# Fitting a minibinder to the tamalin PDZ domain

A phenylalanine in the PDZ domain of human tamalin offers a partner both a backbone for hydrogen bonding and an aromatic ring to lean against. It lies in the pocket that receives the last residue of our 77-residue minibinder.

Target sequence: VLTLEKEDNQTFGFEIQTYGLHHREEQRVEMVTFVCRVHESSPAQLAGLTPGDTIASVNGLNVEGIRHREIVDIIKASGNVLRLETLYGT

Starting binder: SEEEELERVMRERERWSRRIARRVAREELGEGVPYEMEIRGRYDPRRNLIIFNVRVRAPFRPRELELEFQSPFGSHQ

Computed backbone of the complex, before any changes:
Amino acid sequence: VLTLEKEDNQTFGFEIQTYGLHHREEQRVEMVTFVCRVHESSPAQLAGLTPGDTIASVNGLNVEGIRHREIVDIIKASGNVLRLETLYGT
Amino acid sequence: SEEEELERVMRERERWSRRIARRVAREELGEGVPYEMEIRGRYDPRRNLIIFNVRVRAPFRPRELELEFQSPFGSHQ
């Protein structure tokens, strides 16, 4: 679990993308969000967030299958402390 | 300029879409299985959204994967 802490007037310092994976044979869509950028000297970098990491949970909530906009809203609602669980970098 | 920044971000997002799609293809199809990949990107100014569609086809298996990558332009967490 990574804990990011920031001040009121800064960002955590990371960017995300969300993709839907459509399995044509199964008519199933799997939605996954990953980190595509970590800003230098940011709270995200200090906490050890790494580009390419998949975000598995935000503040204890499993975000697999959650739409990009909803994940952004969850992060915004976190205020200045954000807890992430990631894959590939943890 | 904002136009130059969008072009830079589009290239960065394309690289990530391709990188992730390769990882997914290997995980879903198996290591060493040949596949073809087609990627198309666009920016939707009405939604302020960068979109990359990736189609992965394995000519020696009846598998086709489609990925759609989305991210707002200019959104930072």
């Amino acid at each position: 679990v990574l804990t990011l802490e920031k001040e009121d007037n800064q960002t955590f310092g990371f960017e995300i993308q969300t993709y839907g994976l459509h399995h044509r044979e199964e008519q199933r869509v799997e939605m996954v969000t990953f980190v595509c950028r970590v800003h230098e000297s940011s709270p995200a970098q200090l906490a050890g967030l790494t580009p390419g990491d998949t975000i598995a949970s935000v503040n204890g909530l499993n975000v697999e299958g959650i739409r990009h906009r909803e994940i952004v809203d969850i992060i915004k609602a976190s205020g200045n402390v954000l807890r992430l669980e990631t894959l590939y970098g943890t | 300029s904002e136009e130059e920044e969008l072009e830079r971000v589009m290239r960065e997002r394309e690289r990530w879409s391709r990188r992730i799609a390769r990882r997914v293809a290997r995980e879903e199809l198996g290591e060493g299985v040949p596949y073809e990949m087609e990627i198309r990107g666009r920016y939707d100014p009405r939604r302020n959204l960068i979109i990359f569609n990736v189609r992965v086809r394995a000519p020696f298996r009846p598998r086709e994967l489609e990925l759609e990558f989305q991210s707002p332009f200019g959104s930072h967490q």

The binder's terminal Q77 meets that phenylalanine, target F14. Its third strand pairs with target T18, G20 and H22, while its first helix covers target Y19 and F34. All structures and outcomes here are computed predictions, untested by experiment. Each mutant is made from, and compared with, the best design so far: the incumbent.

## The paired strand and the helix

What does E66R/E68Q do on the binder's third strand? It ranks about the same, so the incumbent stays. Position 66 trades a salt bridge with target R24 for an encounter between like charges, yet the backbone bonds to target H22 and G20 survive. Backbone pairing may matter more here than charge.

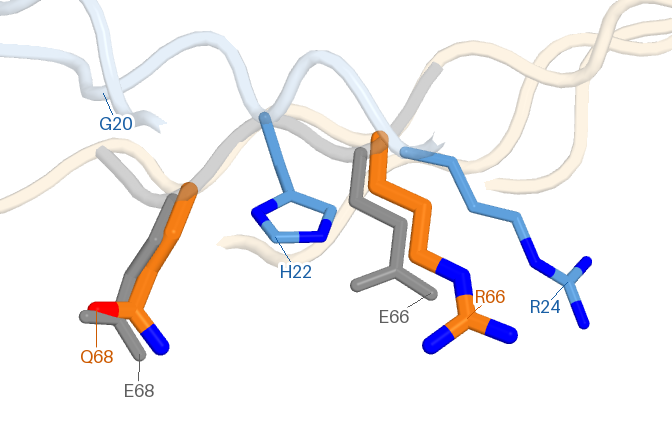
E66R/E68Q beside target G20, H22 and R24, with old side chains gray, new ones orange and target residues blue. Only one of the repeated predictions is pictured each time, with dashes for its possible hydrogen bonds; some don't hold up in repeat predictions, and the text doesn't count them.

How about E12Q/E64Y, in the helix and a loop? Predicted binding is essentially unchanged, and neither mutation is kept. Binder Q12 gains a hydrogen bond to the backbone of target C36. Y64 hydrogen-bonds to target R24, which loses its salt bridges to binder positions 64 and 66. The gains and losses may cancel.

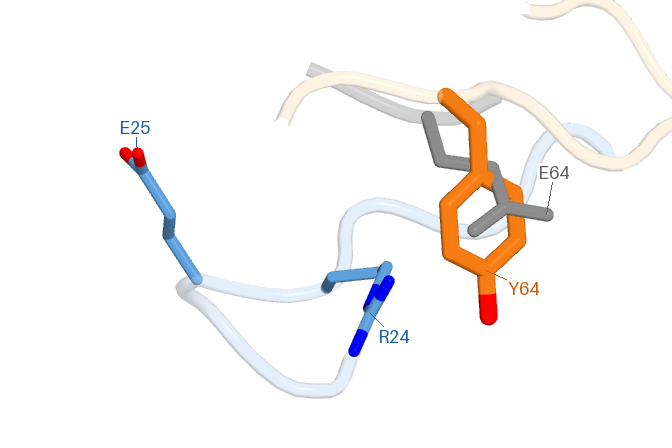
E64Y with target R24 and E25.

What follows from W16M/E27F/L67S/S71Y, spread over helix and strand? This mutant ranks far worse and cannot be placed reliably on the target. In the incumbent, W16 lies against target F34, C36, P51 and G52, and L67 against target Y19 and L21. Shrinking these side chains plausibly costs nonpolar burial, but E27's hydrogen bond to target Y88 and S71's fit against target Q17 are also at stake.

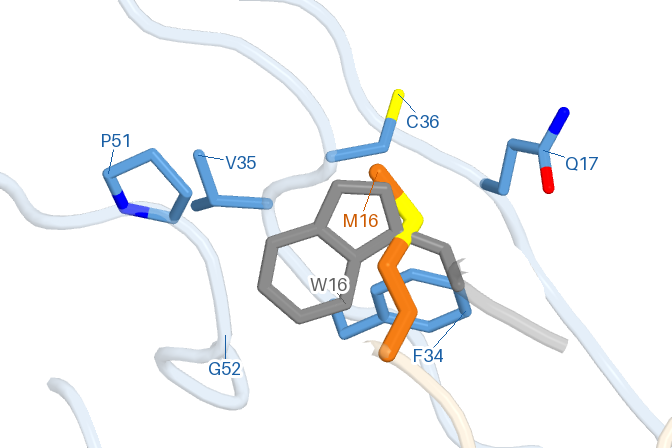
W16M with target Q17, F34, V35, C36, P51 and G52.

## The terminal pocket and its neighbours

How does Q77H fare alone? It is probably inferior by the score and is set aside. Histidine keeps glutamine's contacts with target F14, V72 and I75 and adds I16, but the backbone hydrogen bonds to target T11 and G13 disappear. The extra packing may not repay that loss.

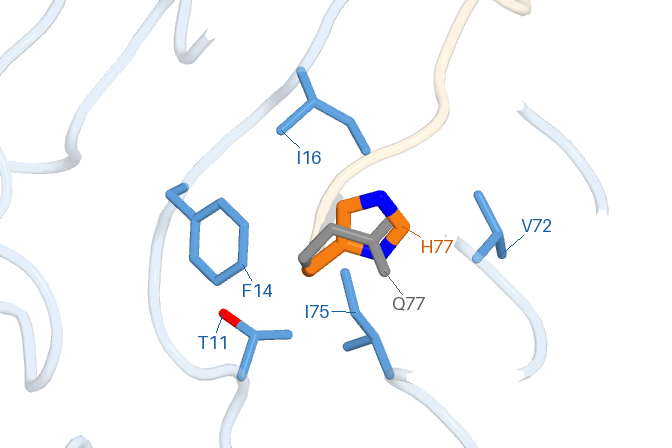
Q77H among target T11, F14, I16, V72 and I75.

And W16Q/Q77L? Predicted binding is weaker. Leucine suits a nonpolar pocket in principle and reaches target I16 and K76, but gives up V72 and the bonds to T11 and G13. On the helix, Q16 retains only target F34 of tryptophan's partners, and binder R13 loses its salt bridge to target E15. Either mutation could be responsible.

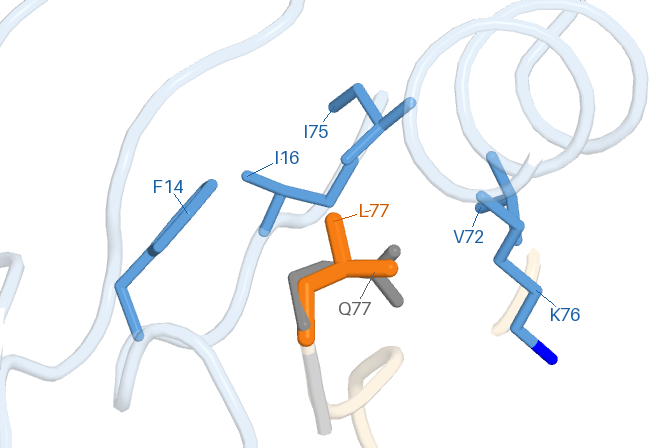
Q77L among target F14, I16, V72, I75 and K76.

Where does R13K/E68M/Q70M/Q77H land? It ranks better and becomes the incumbent, carrying all four mutations forward. K13 preserves the salt bridge to target E15, the methionines preserve backbone pairing with target G20 and T18, and H77 again reaches target I16. These contacts do not readily explain the gain. Since Q77H alone is probably unfavorable, the benefit may come from its companions or from the combination.

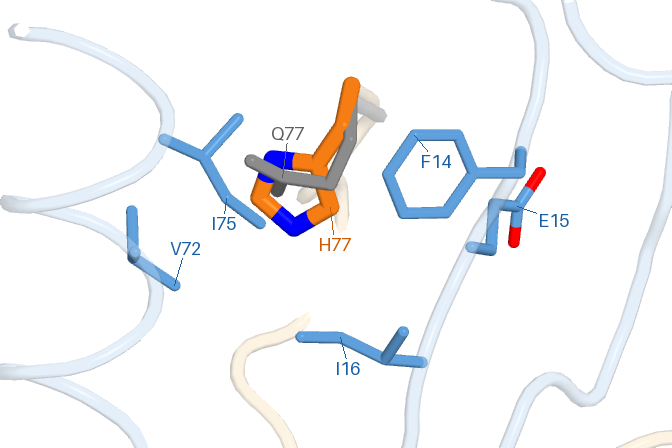
Q77H with target F14, E15, I16, V72 and I75.

What does the pocket make of H77W? The mutant is predicted to bind far more weakly. Tryptophan still bonds through its backbone to target F12 and F14, adding G13, but its side chain loses target I16 and touches K76. Binder S17 and R23 also lose hydrogen bonds to the target. Perhaps the large ring cannot sit as deeply and disturbs the wider fit.

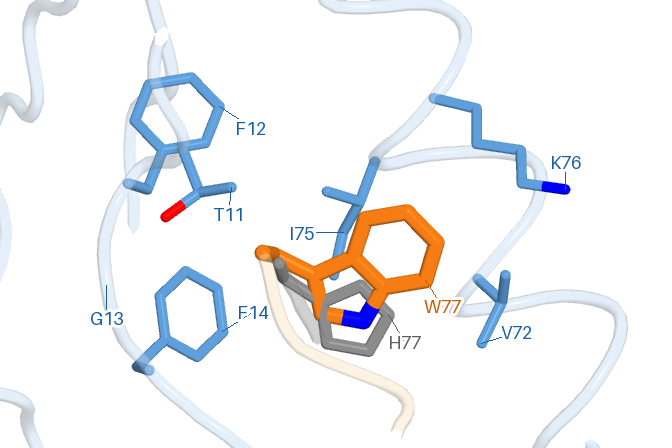
H77W with target T11, F12, G13, F14, V72, I75 and K76.

What happens with R23V/E27I/R63E/H77M? It is far inferior by the score, and no dependable arrangement of the complex emerges. The mutations remove the side chains through which R23 bonds to the backbone of target G52 and E27 to target Y88. They also reverse a charge at the fringe of target R24 and replace the pocket residue, so the cause cannot be isolated.

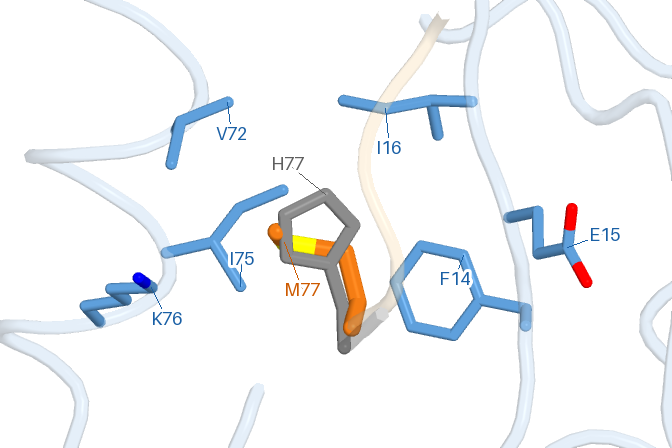
H77M with target F14, E15, I16, V72, I75 and K76.

## The helix face and the end of the strand

How does R8E/W16T/E27Y/M68L compare? It is expected to reduce affinity greatly. E8 removes a like-charge pairing with target R37, which now forms a salt bridge with binder E12, and L68 keeps the backbone bond to target G20. However, T16 holds target F34 and C36 without reaching P51 or G52, and position 27 lets go of target Y88. Lost coverage at position 16 is a plausible contributor.

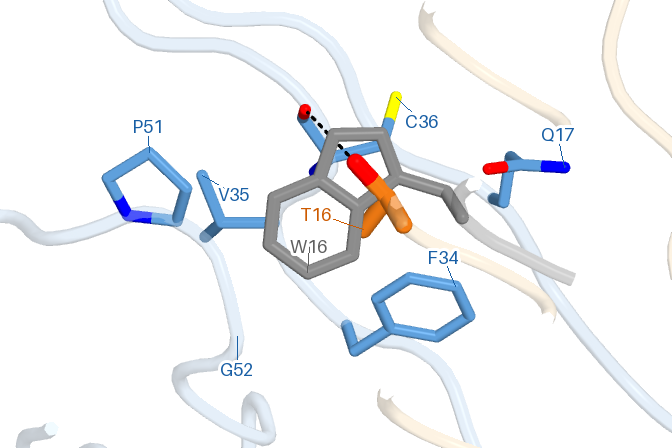
W16T with target Q17, F34, V35, C36, P51 and G52.

What of E38R/P72S, on the first and third strands? Predicted binding is stronger, and both mutations enter the incumbent. Where proline rests against target H68, serine makes a backbone hydrogen bond to it; unlike proline, serine has an amide hydrogen to offer. That is an appealing explanation, though position 38, with no lasting target contact before or after, could act indirectly. The gain comes despite binder R23 and E27 releasing target Y88.

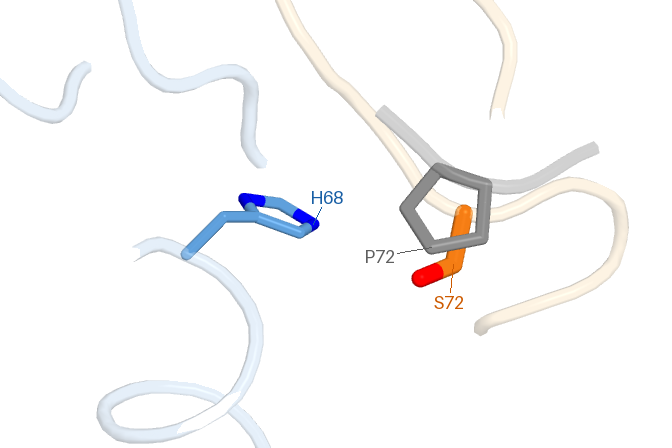
P72S beside target H68.

## Along the strand to the terminus

Which way does E66R/H77Q move things? It ranks about level with the incumbent, which stays. R66 loses the salt bridge to target R24 but still pairs with the backbone of H22. Q77 loses target I16 while holding F14, V72 and I75. Neither that salt bridge nor the terminal histidine appears essential.

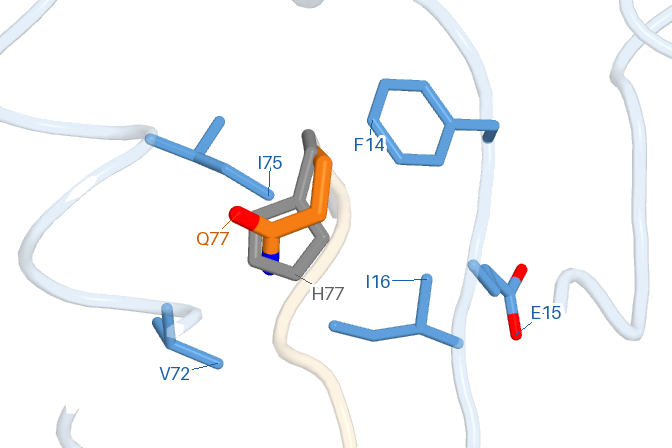
H77Q with target F14, E15, I16, V72 and I75.

What if the mutations are M68E/M70D/S72P/H77Q? This mutant ranks worse. The binder slips along the target strand: position 68 pairs with target H22 instead of G20, and position 70 with G20 instead of T18. P72 makes no lasting contact, and Q77 only grazes the pocket. Three mutations restore starting residues, which casts suspicion on D70, since aspartate is a poor strand former. A new salt bridge from E68 to target R24 may also favor the shift.

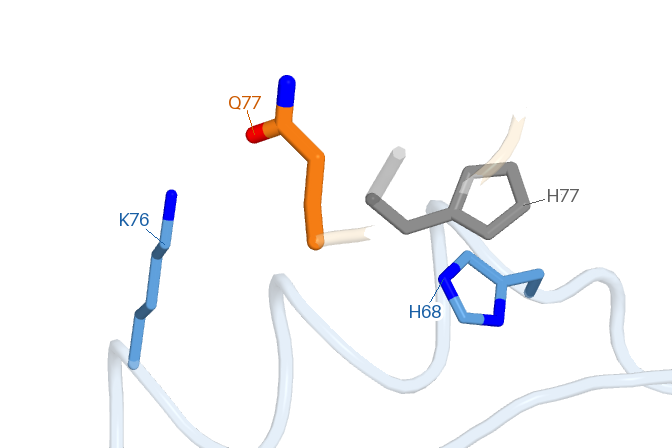
H77Q near target H68 and K76, with the old binder laid onto the new pose.

What does S71A, the removal of a hydroxyl, bring? It is slightly superior by the score and is kept. Alanine sits against target Q17 as serine does, while neighbouring binder S72 gains a side-chain hydrogen bond to target H68. The smaller residue may let the strand's end settle a little more comfortably.

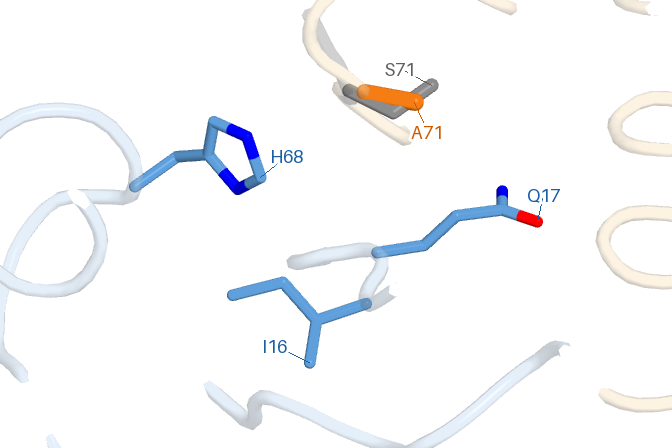
S71A with target I16, Q17 and H68.

How does W16F/H77K turn out? It is predicted to bind slightly more weakly and is not adopted. F16 covers the same target residues as tryptophan but lacks the ring NH to bond with the backbone of target C36. K77 gains a backbone bond to target T11 and touches F14 and I75, while losing I16 and V72. The modest cost suggests that phenylalanine does much of tryptophan's job, although the two mutations cannot be separated.

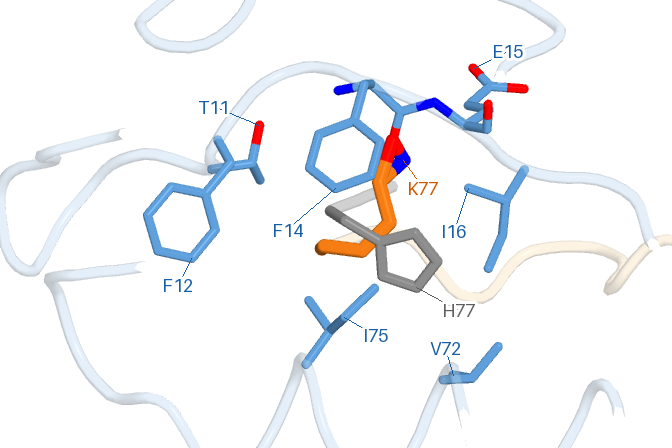
H77K with target T11, F12, F14, E15, I16, V72 and I75.

## The whole interface

The best design overall is the S71A mutant, which carries R13K/E38R/E68M/Q70M/S71A/P72S/Q77H and ranks far better than the start.

Final binder: SEEEELERVMREKERWSRRIARRVAREELGEGVPYEMRIRGRYDPRRNLIIFNVRVRAPFRPRELELMFMASFGSHH

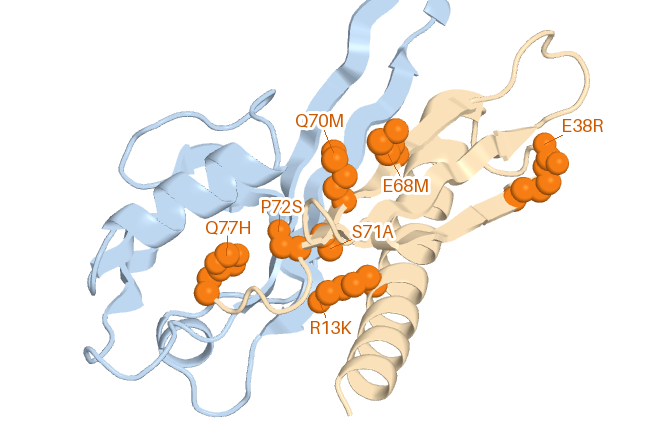
The final complex, with the target pale blue, the binder pale orange and side chains that differ from the start as orange spheres.

So what does tamalin want from a binder? The predictions favor a strand whose positions 66, 68 and 70 pair through the backbone with target H22, G20 and T18. Either charge is tolerated at 66, and methionines serve at 68 and 70. Alanine is slightly preferred to serine at 71, and serine at 72, introduced together with R38, supplies hydrogen bonds to target H68. At 77, histidine or glutamine fits against target F14, V72 and I75 while the backbone holds F12 and F14.

On the helix, the predictions favor an aromatic residue at 16, with tryptophan best supported, over target F34, C36, P51 and G52, though every mutation there comes with others. The best design also keeps a positive residue at 13 beside target E15, and nonpolar I20, V24, L67 and F69 over target Y19, L21 and F34. The predictions argue against tryptophan at 77 and, less specifically, against combinations that strip the ring from 16 or pull the strand out of register.